Side-chain substitutions in a nanobody directed at a plant UAS domain-containing protein

The starting design is a 118-residue nanobody (VHH) that lies against a largely helical surface of a UAS domain-containing protein from flowering plants (Mesangiospermae). The target sequence may represent only one domain of that protein. All structures and binding outcomes described here come from computation, and none has been measured.

Target: MGHLTRAKLEASSLDKWLLINLQSTEEFSSHMLNRDTWANEAVAQTIRSNFIFWQVYQDTGEGRKVCTYYHLVSVPAILLIDPITGQKMRGWSGMVYPDSLLEDLMPYLEKGPKEHHAAQPQKRPRKVDQETSMVRQ

Starting design: EVQLVESGGGLVQPGGSLRLSCTASGMILSIFLMGWYRQAPGNQRELAATINRGDRTIYADSVKGRFTISRDKNTVYLQMNSLKPEDTAVYYCHLLAKLPGRRIGYYWGQGTQVTVSS

In silico complex, binder last:
Amino acid sequence: MGHLTRAKLEASSLDKWLLINLQSTEEFSSHMLNRDTWANEAVAQTIRSNFIFWQVYQDTGEGRKVCTYYHLVSVPAILLIDPITGQKMRGWSGMVYPDSLLEDLMPYLEKGPKEHHAAQPQKRPRKVDQETSMVRQ
Amino acid sequence: EVQLVESGGGLVQPGGSLRLSCTASGMILSIFLMGWYRQAPGNQRELAATINRGDRTIYADSVKGRFTISRDKNTVYLQMNSLKPEDTAVYYCHLLAKLPGRRIGYYWGQGTQVTVSS
Repeated sequence: MGHLTRAKLEASSLDKWLLINLQSTEEFSSHMLNRDTWANEAVAQTIRSNFIFWQVYQDTGEGRKVCTYYHLVSVPAILLIDPITGQKMRGWSGMVYPDSLLEDLMPYLEKGPKEHHAAQPQKRPRKVDQETSMVRQ
Repeated sequence: EVQLVESGGGLVQPGGSLRLSCTASGMILSIFLMGWYRQAPGNQRELAATINRGDRTIYADSVKGRFTISRDKNTVYLQMNSLKPEDTAVYYCHLLAKLPGRRIGYYWGQGTQVTVSS
């Protein structure tokens, strides 16, 4: 049983998006994220209440699978995942600050995965363009 | 500046009902979510309910079916029915909002006491 599979099942059952925090102990940006973004009270409370959060390191078996599956070329990376389909809805690369992350998460606070799927075939009515260092899939 | 004004707390018997309200005022461009957290003595502050901009609601398991959150513009309400002694806590309104100048504001109310006791 893979940890990603369990995280997706939990997120799907609770009708919450899955946030994956892919980190490296060797990258300064991973330490900055931990210190400045994940520890931020507004970020922490918003994520705890509205998302399923899963942290994984690049140099683990699960981390390598995530990197391969989502075609990631750099860490740290943050992925917003549809837990039903496994589709990457959005990604961030490198450092992202609390206010920017919260603003970017707003559409996903507004609708959960079930409502997203009920909204119809036009699942990508706007292109999800790379914000500064985001990886598109 | 943003202010949260809470009301509606008090003392009620088990099985009773209370309705909390909280109004956000100030320079707010958009409300991302509003809601209620609660904290009993000796415990951590925990989520009770939130309502998001699209009216998506999230409830703690311990209050599902008994509490109902609703929103009218900048005011959030928490209807608390079938109250139990375990619901005794200070209830804090909270707000996540977009502010002028590309800022995100995160705010707590002063708290209102809810006591459920025979």

Numbering is sequential along each chain and follows no antibody scheme. The nanobody's CDR1 rests on target Met106, while CDR2 reaches Asp15, Asn50 and the stretch from Leu109 to Lys111. CDR3 covers the target's Glu41, Ala42, Gln45, Asp99, Leu102 and Glu103. From the framework, Tyr37 hydrogen-bonds to target Gln45 and Ser49, and Trp108 to target Glu41. Each candidate is made from, and compared with, the working design, meaning the best so far. Substitutions always refer to the nanobody.

The first candidate, Arg53Gly, replaces a CDR2 arginine that forms a salt bridge with target Glu110. It is a much poorer predicted binder, with no reliable placement on the target. Glycine leaves no side chain to engage the carboxylate and may also loosen the loop.

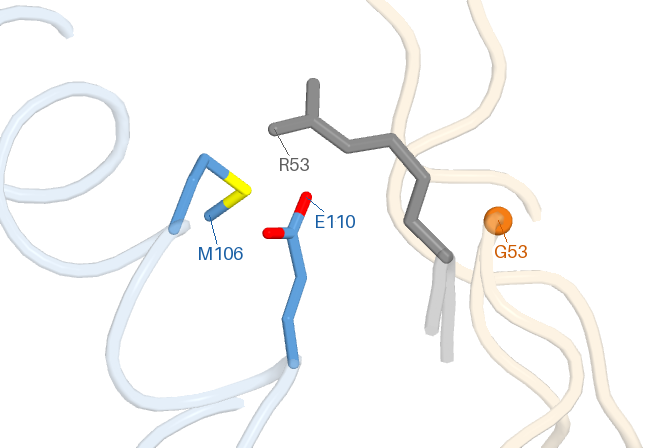
Arg53Gly near target Met106 and Glu110, with the old side chain gray, the new one orange and target residues blue, as in all close-ups. These views use one predicted model apiece and draw its polar contacts as dashes; the text goes by what most predictions agree on, which may be fewer bonds.

Arg53Gln is next combined with Ile104Lys, which alters a CDR3 residue lying against target Asp99 and Leu102. The pair is predicted to destabilize the complex greatly, and the binding mode becomes uncertain. Losing the charge opposite Glu110 or placing one beside Leu102 could be responsible, but the two effects cannot be separated.

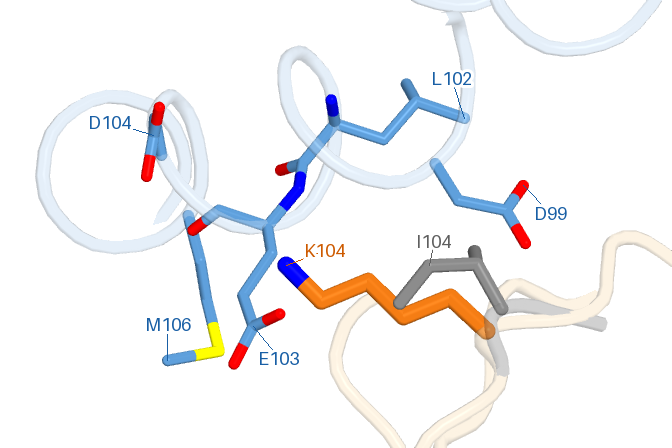
Ile104Lys, overlaid on the earlier design's pose, with target Asp99, Leu102, Glu103 and Met106.

Tyr106Ser changes the CDR3 ring that covers target Glu41, Ala42 and Gln45. The result is a far poorer predicted binder without a well-defined pose. Serine is probably too small to cover this helical patch.

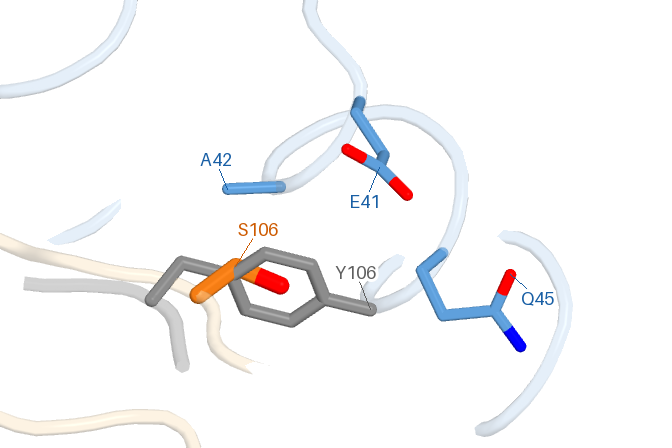
Tyr106Ser beside target Glu41, Ala42 and Gln45.

In CDR1, Phe32Arg exchanges the side chain resting on target Met106. Strong destabilization is predicted, and no dependable arrangement emerges. A flexible, charged group likely makes a worse partner for methionine than an aromatic face does.

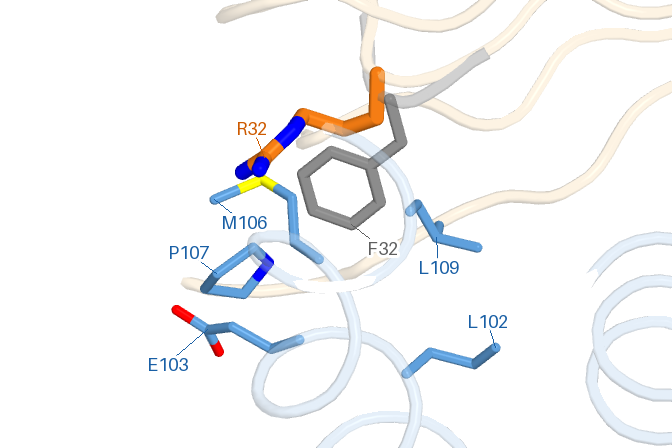
Phe32Arg, superposed on the earlier pose, with target Leu102, Glu103, Met106 and Leu109.

Tyr106Phe removes the hydroxyl from the ring over target Glu41, Ala42 and Gln45. Predicted binding is essentially unchanged, and the starting sequence remains the working design. Phenylalanine keeps the same contacts, and nanobody Tyr37 now also packs against target Gln45. The ring therefore seems to matter more than its hydroxyl.

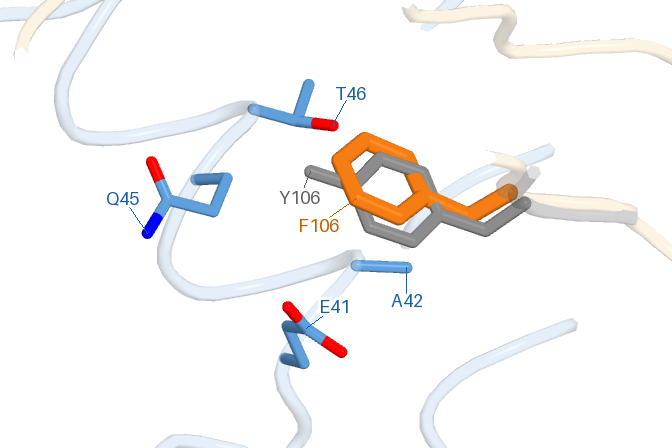
Tyr106Phe with target Glu41, Ala42, Gln45 and Thr46.

Arg56Leu concerns a CDR2 residue that lies along target Glu110 and Lys111 and holds Asp15 through both a salt bridge and a hydrogen bond to its backbone. This candidate is a much poorer predicted binder and has no trustworthy pose. Leucine presumably lacks the reach and hydrogen-bond donors suited to this polar site.

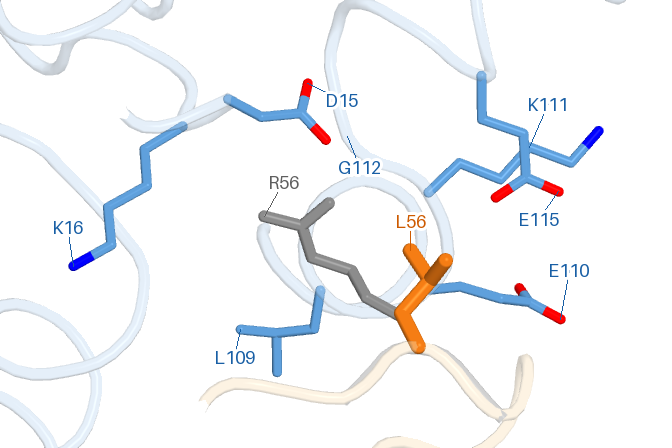
Arg56Leu, laid onto the earlier pose, among target Asp15, Lys16, Glu110 and Lys111.

Leu96Glu and Arg102Gly are introduced together in CDR3, where the leucine contacts target Leu102 and the arginine only grazes target Asp99. They are predicted to destabilize the complex severely, leaving its geometry unresolved. Burying a carboxylate against a nonpolar surface is a plausible cause, although the glycine may contribute.

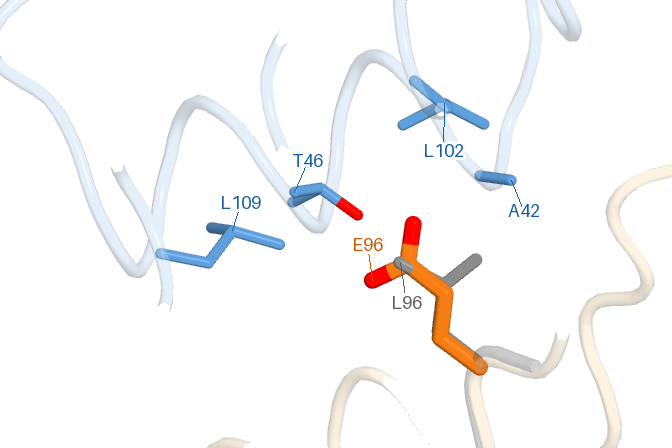
Leu96Glu, overlaid on the earlier pose, with target Ala42, Thr46, Leu102 and Leu109.

Gly54Asn adds a side chain at a CDR2 position in marginal contact with target Glu110. The variant is a far poorer predicted binder and cannot be placed with confidence. So slight a contact does not explain the loss, but the loop may need a backbone shape or close fit that favors glycine.

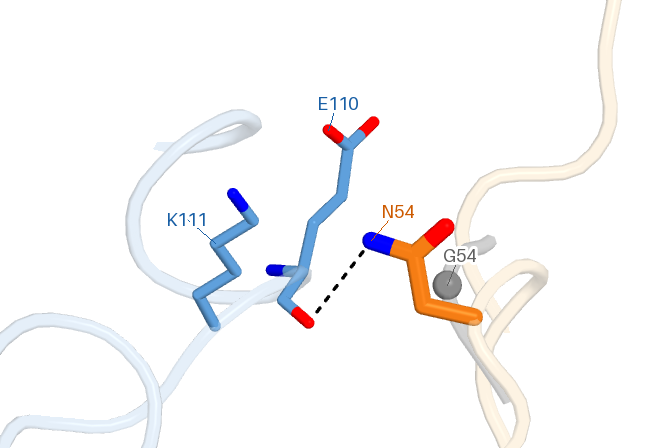
Gly54Asn next to target Glu110 and Lys111.

Lys98Arg exchanges the CDR3 lysine that pairs with target Glu103 for another basic residue. It is predicted to stabilize the complex, and this candidate becomes the working design. The salt bridge persists. In the framework, Leu47 gains contact with target Ser49, while Tyr37 loses its hydrogen bond to that residue. Arginine's broad guanidinium group may meet the carboxylate with better geometry.

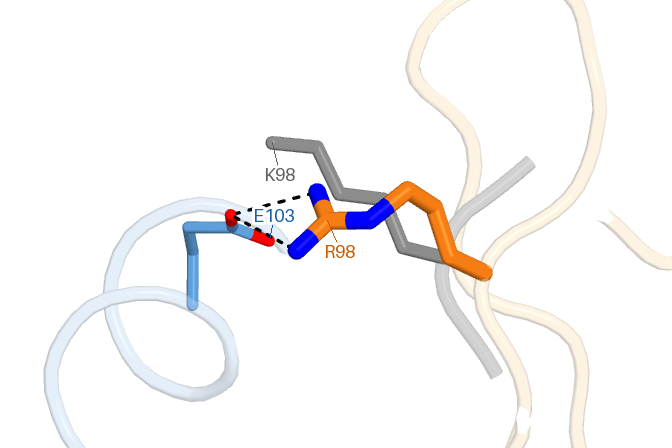
Lys98Arg opposite target Glu103.

On this background, Phe32Val puts a branched aliphatic residue in place of the ring on target Met106. A much poorer predicted binder results, with no settled orientation. Valine is nonpolar but probably too short to reproduce the packing.

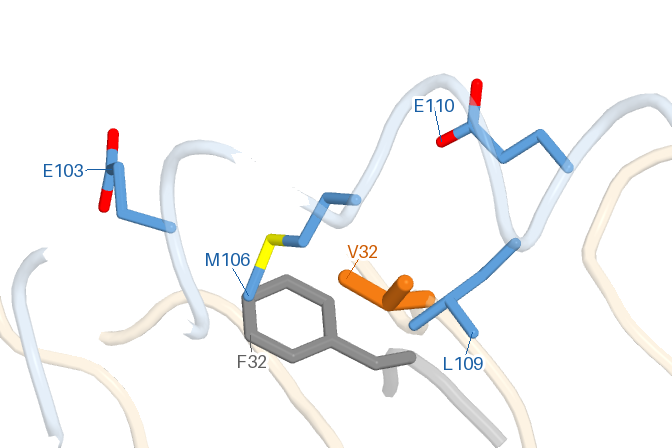
Phe32Val with target Glu103, Met106, Leu109 and Glu110.

Arg56Trp substitutes an indole for the side chain that bonds to target Asp15 and runs past Glu110 and Lys111. The complex is predicted to be greatly destabilized, and its pose is indeterminate. Taken with the leucine variant, this suggests that nonpolar bulk cannot replace a long, flexible hydrogen-bond donor here.

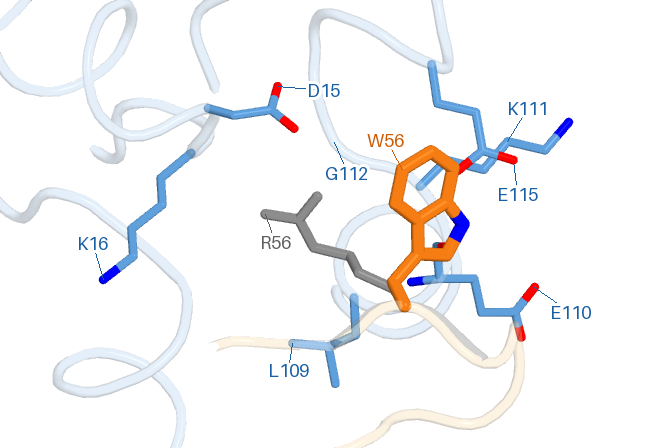
Arg56Trp, superposed on the earlier pose, among target Asp15, Lys16, Glu110 and Lys111.

Phe32Leu again changes the partner of target Met106, and comes with Arg103Lys at a CDR3 position that merely brushes target Asp99. This combination is a far poorer predicted binder, lacking a credible pose. Neither substitution is isolated, but the result is consistent with a preference for an aromatic ring at nanobody position 32.

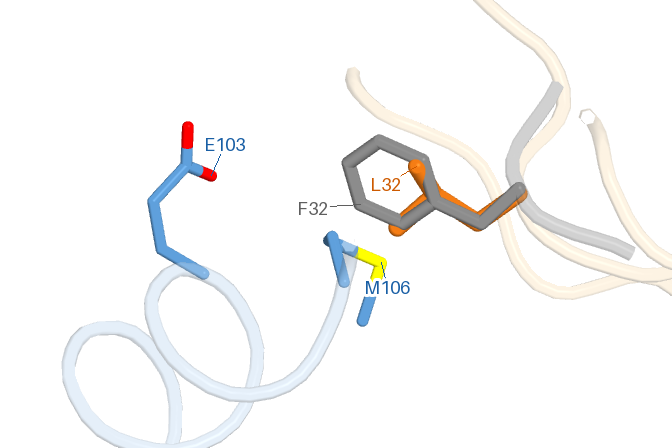
Phe32Leu, laid onto the earlier pose, near target Glu103 and Met106.

Tyr106Trp enlarges the ring covering target Glu41, Ala42 and Gln45. The candidate is a better predicted binder and takes over as the working design, retaining Lys98Arg. The indole sits on Ala42 and Gln45. Nanobody Leu96 gains contact with target Thr46, while nanobody Ile104 stops packing against target Asp99. Across serine, phenylalanine, tyrosine and tryptophan, the outcomes suggest that this helix rewards a broad aromatic surface.

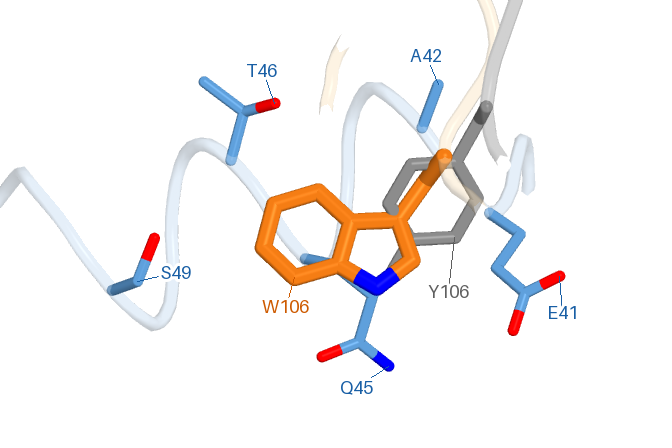
Tyr106Trp with target Glu41, Ala42, Gln45, Thr46 and Ser49.

Leu96Val shortens the CDR3 side chain that now rests on target Thr46. This is predicted to destabilize the complex markedly, and no clear binding mode remains. Valine may leave a gap, implying that length matters here as well as nonpolar character.

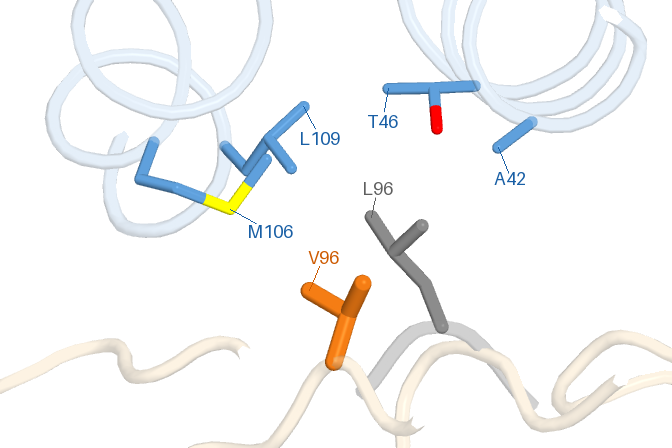
Leu96Val with target Ala42, Thr46, Met106 and Leu109.

Arg53Asp reverses the charge of the residue that lies against target Glu110 and forms a salt bridge with it. The variant is a much poorer predicted binder, with an unreliable pose. Repulsion between neighboring carboxylates is the likely reason.

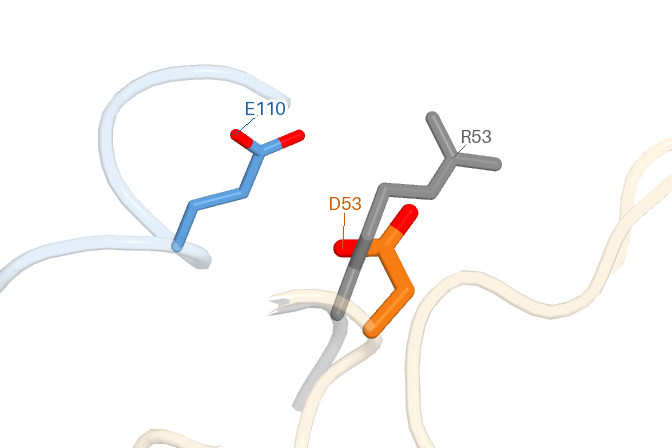
Arg53Asp, overlaid on the earlier pose, facing target Glu110.

Leu29Ser and Asn52Ala are made together. The CDR1 leucine has no persistent target contact, whereas the CDR2 asparagine packs against target Leu109 and hydrogen-bonds to its backbone and to target Asn50. The pair is predicted to stabilize the complex, and both substitutions enter the working design. Ser29 likewise makes no lasting contact, and Ala52 keeps the packing without the hydrogen bonds. Nanobody Leu33 now meets target Leu109, Ile58 reaches target Lys16, and Arg98 adds a salt bridge to target Asp99. The smaller residue at position 52 may let the surfaces settle closer, although neither substitution can be credited alone.

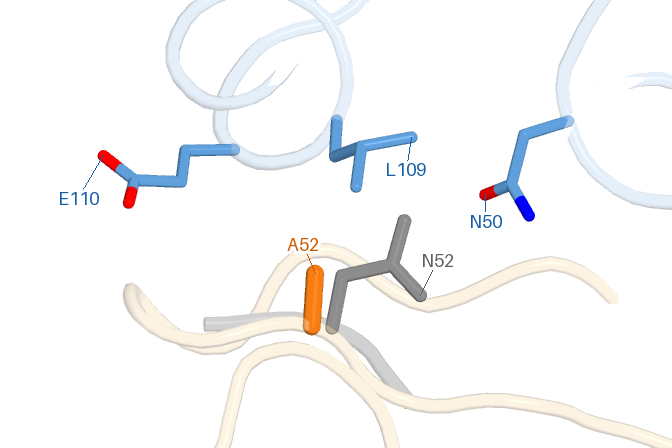
Asn52Ala beside target Asn50, Leu109 and Glu110.

Leu33Gln places an amide at the CDR1 position that packs against target Asn50 and Leu109. It is an approximately equivalent predicted binder and is not carried forward. Glutamine trades that packing for a hydrogen bond to Asn50. Nanobody Tyr37 regains its bond to target Ser49, and Leu96 and Ile104 both reach target Met106. Meanwhile, nanobody Leu47 leaves Ser49, and the salt bridges from Arg56 to target Asp15 and from Arg98 to target Asp99 disappear. The gains and losses appear to balance.

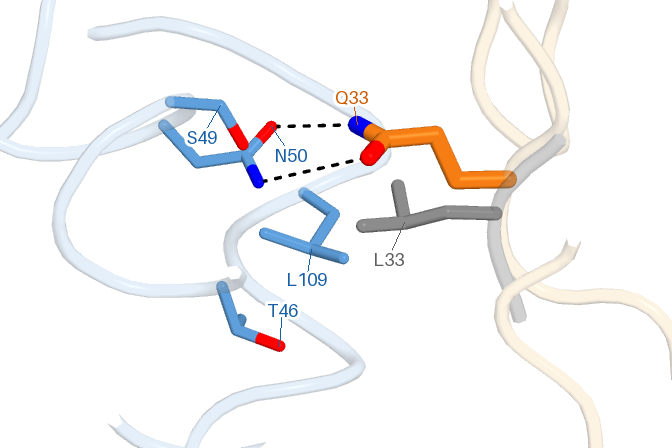
Leu33Gln with target Thr46, Ser49, Asn50 and Leu109.

Leu33Gln is then paired with Arg53Ser, altering both the packing against target Asn50 and Leu109 and the salt bridge to target Glu110. Predicted stability is again about the same, so the working design stands. Gln33 hydrogen-bonds to Asn50, while Ser53 and the backbone of nanobody Gly54 both hydrogen-bond to Glu110. The Tyr37 bond to target Ser49 and the Leu96 contact with target Met106 reappear. Nanobody Leu47, Ala52 and Arg56 lose, respectively, the Ser49 contact, the Leu109 contact and the Asp15 salt bridge. At least in this background, well-placed neutral donors seem able to satisfy Glu110 without a positive charge.

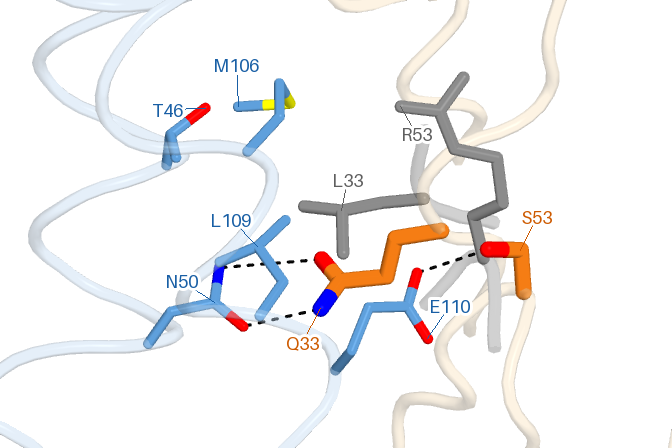
Leu33Gln and Arg53Ser with target Thr46, Asn50, Met106, Leu109 and Glu110.

The best design overall carries Leu29Ser, Asn52Ala, Lys98Arg and Tyr106Trp. It is a far better predicted binder than the start, and its interface is modelled with confidence.

Final design: EVQLVESGGGLVQPGGSLRLSCTASGMISSIFLMGWYRQAPGNQRELAATIARGDRTIYADSVKGRFTISRDKNTVYLQMNSLKPEDTAVYYCHLLARLPGRRIGWYWGQGTQVTVSS

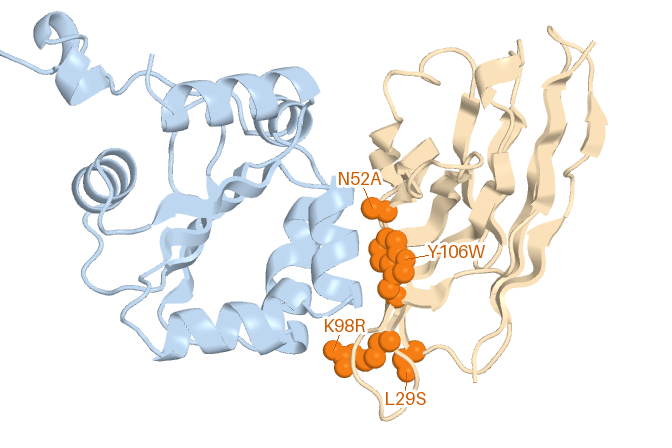
The final complex, with the target pale blue, the nanobody pale orange and the side chains that differ from the start shown as orange spheres.

For this target, the predictions favor nonpolar packing on the helices, flanked by basic or hydrogen-bonding side chains facing the acidic residues. The nanobody does best with tryptophan at 106 over target Glu41, Ala42 and Gln45, phenylalanine at 32 on target Met106, and leucine at 96 against target Thr46. Ile104 covers target Leu102, though it is never varied alone. Arginine is preferred at 98, opposite target Asp99 and Glu103, and at 56, where its reach to the backbone of target Asp15 may matter more than its salt bridge. Position 53 appears to need a hydrogen-bond donor for target Glu110, either arginine or, alongside Gln33, serine. Position 33 accepts leucine or glutamine, and alanine at 52 is favored in combination with Ser29. The predictions argue against smaller or charged residues at 32 and 96, loss of the ring at 106, hydrophobic replacements at 56, glycine or an acid at 53, and asparagine in place of Gly54.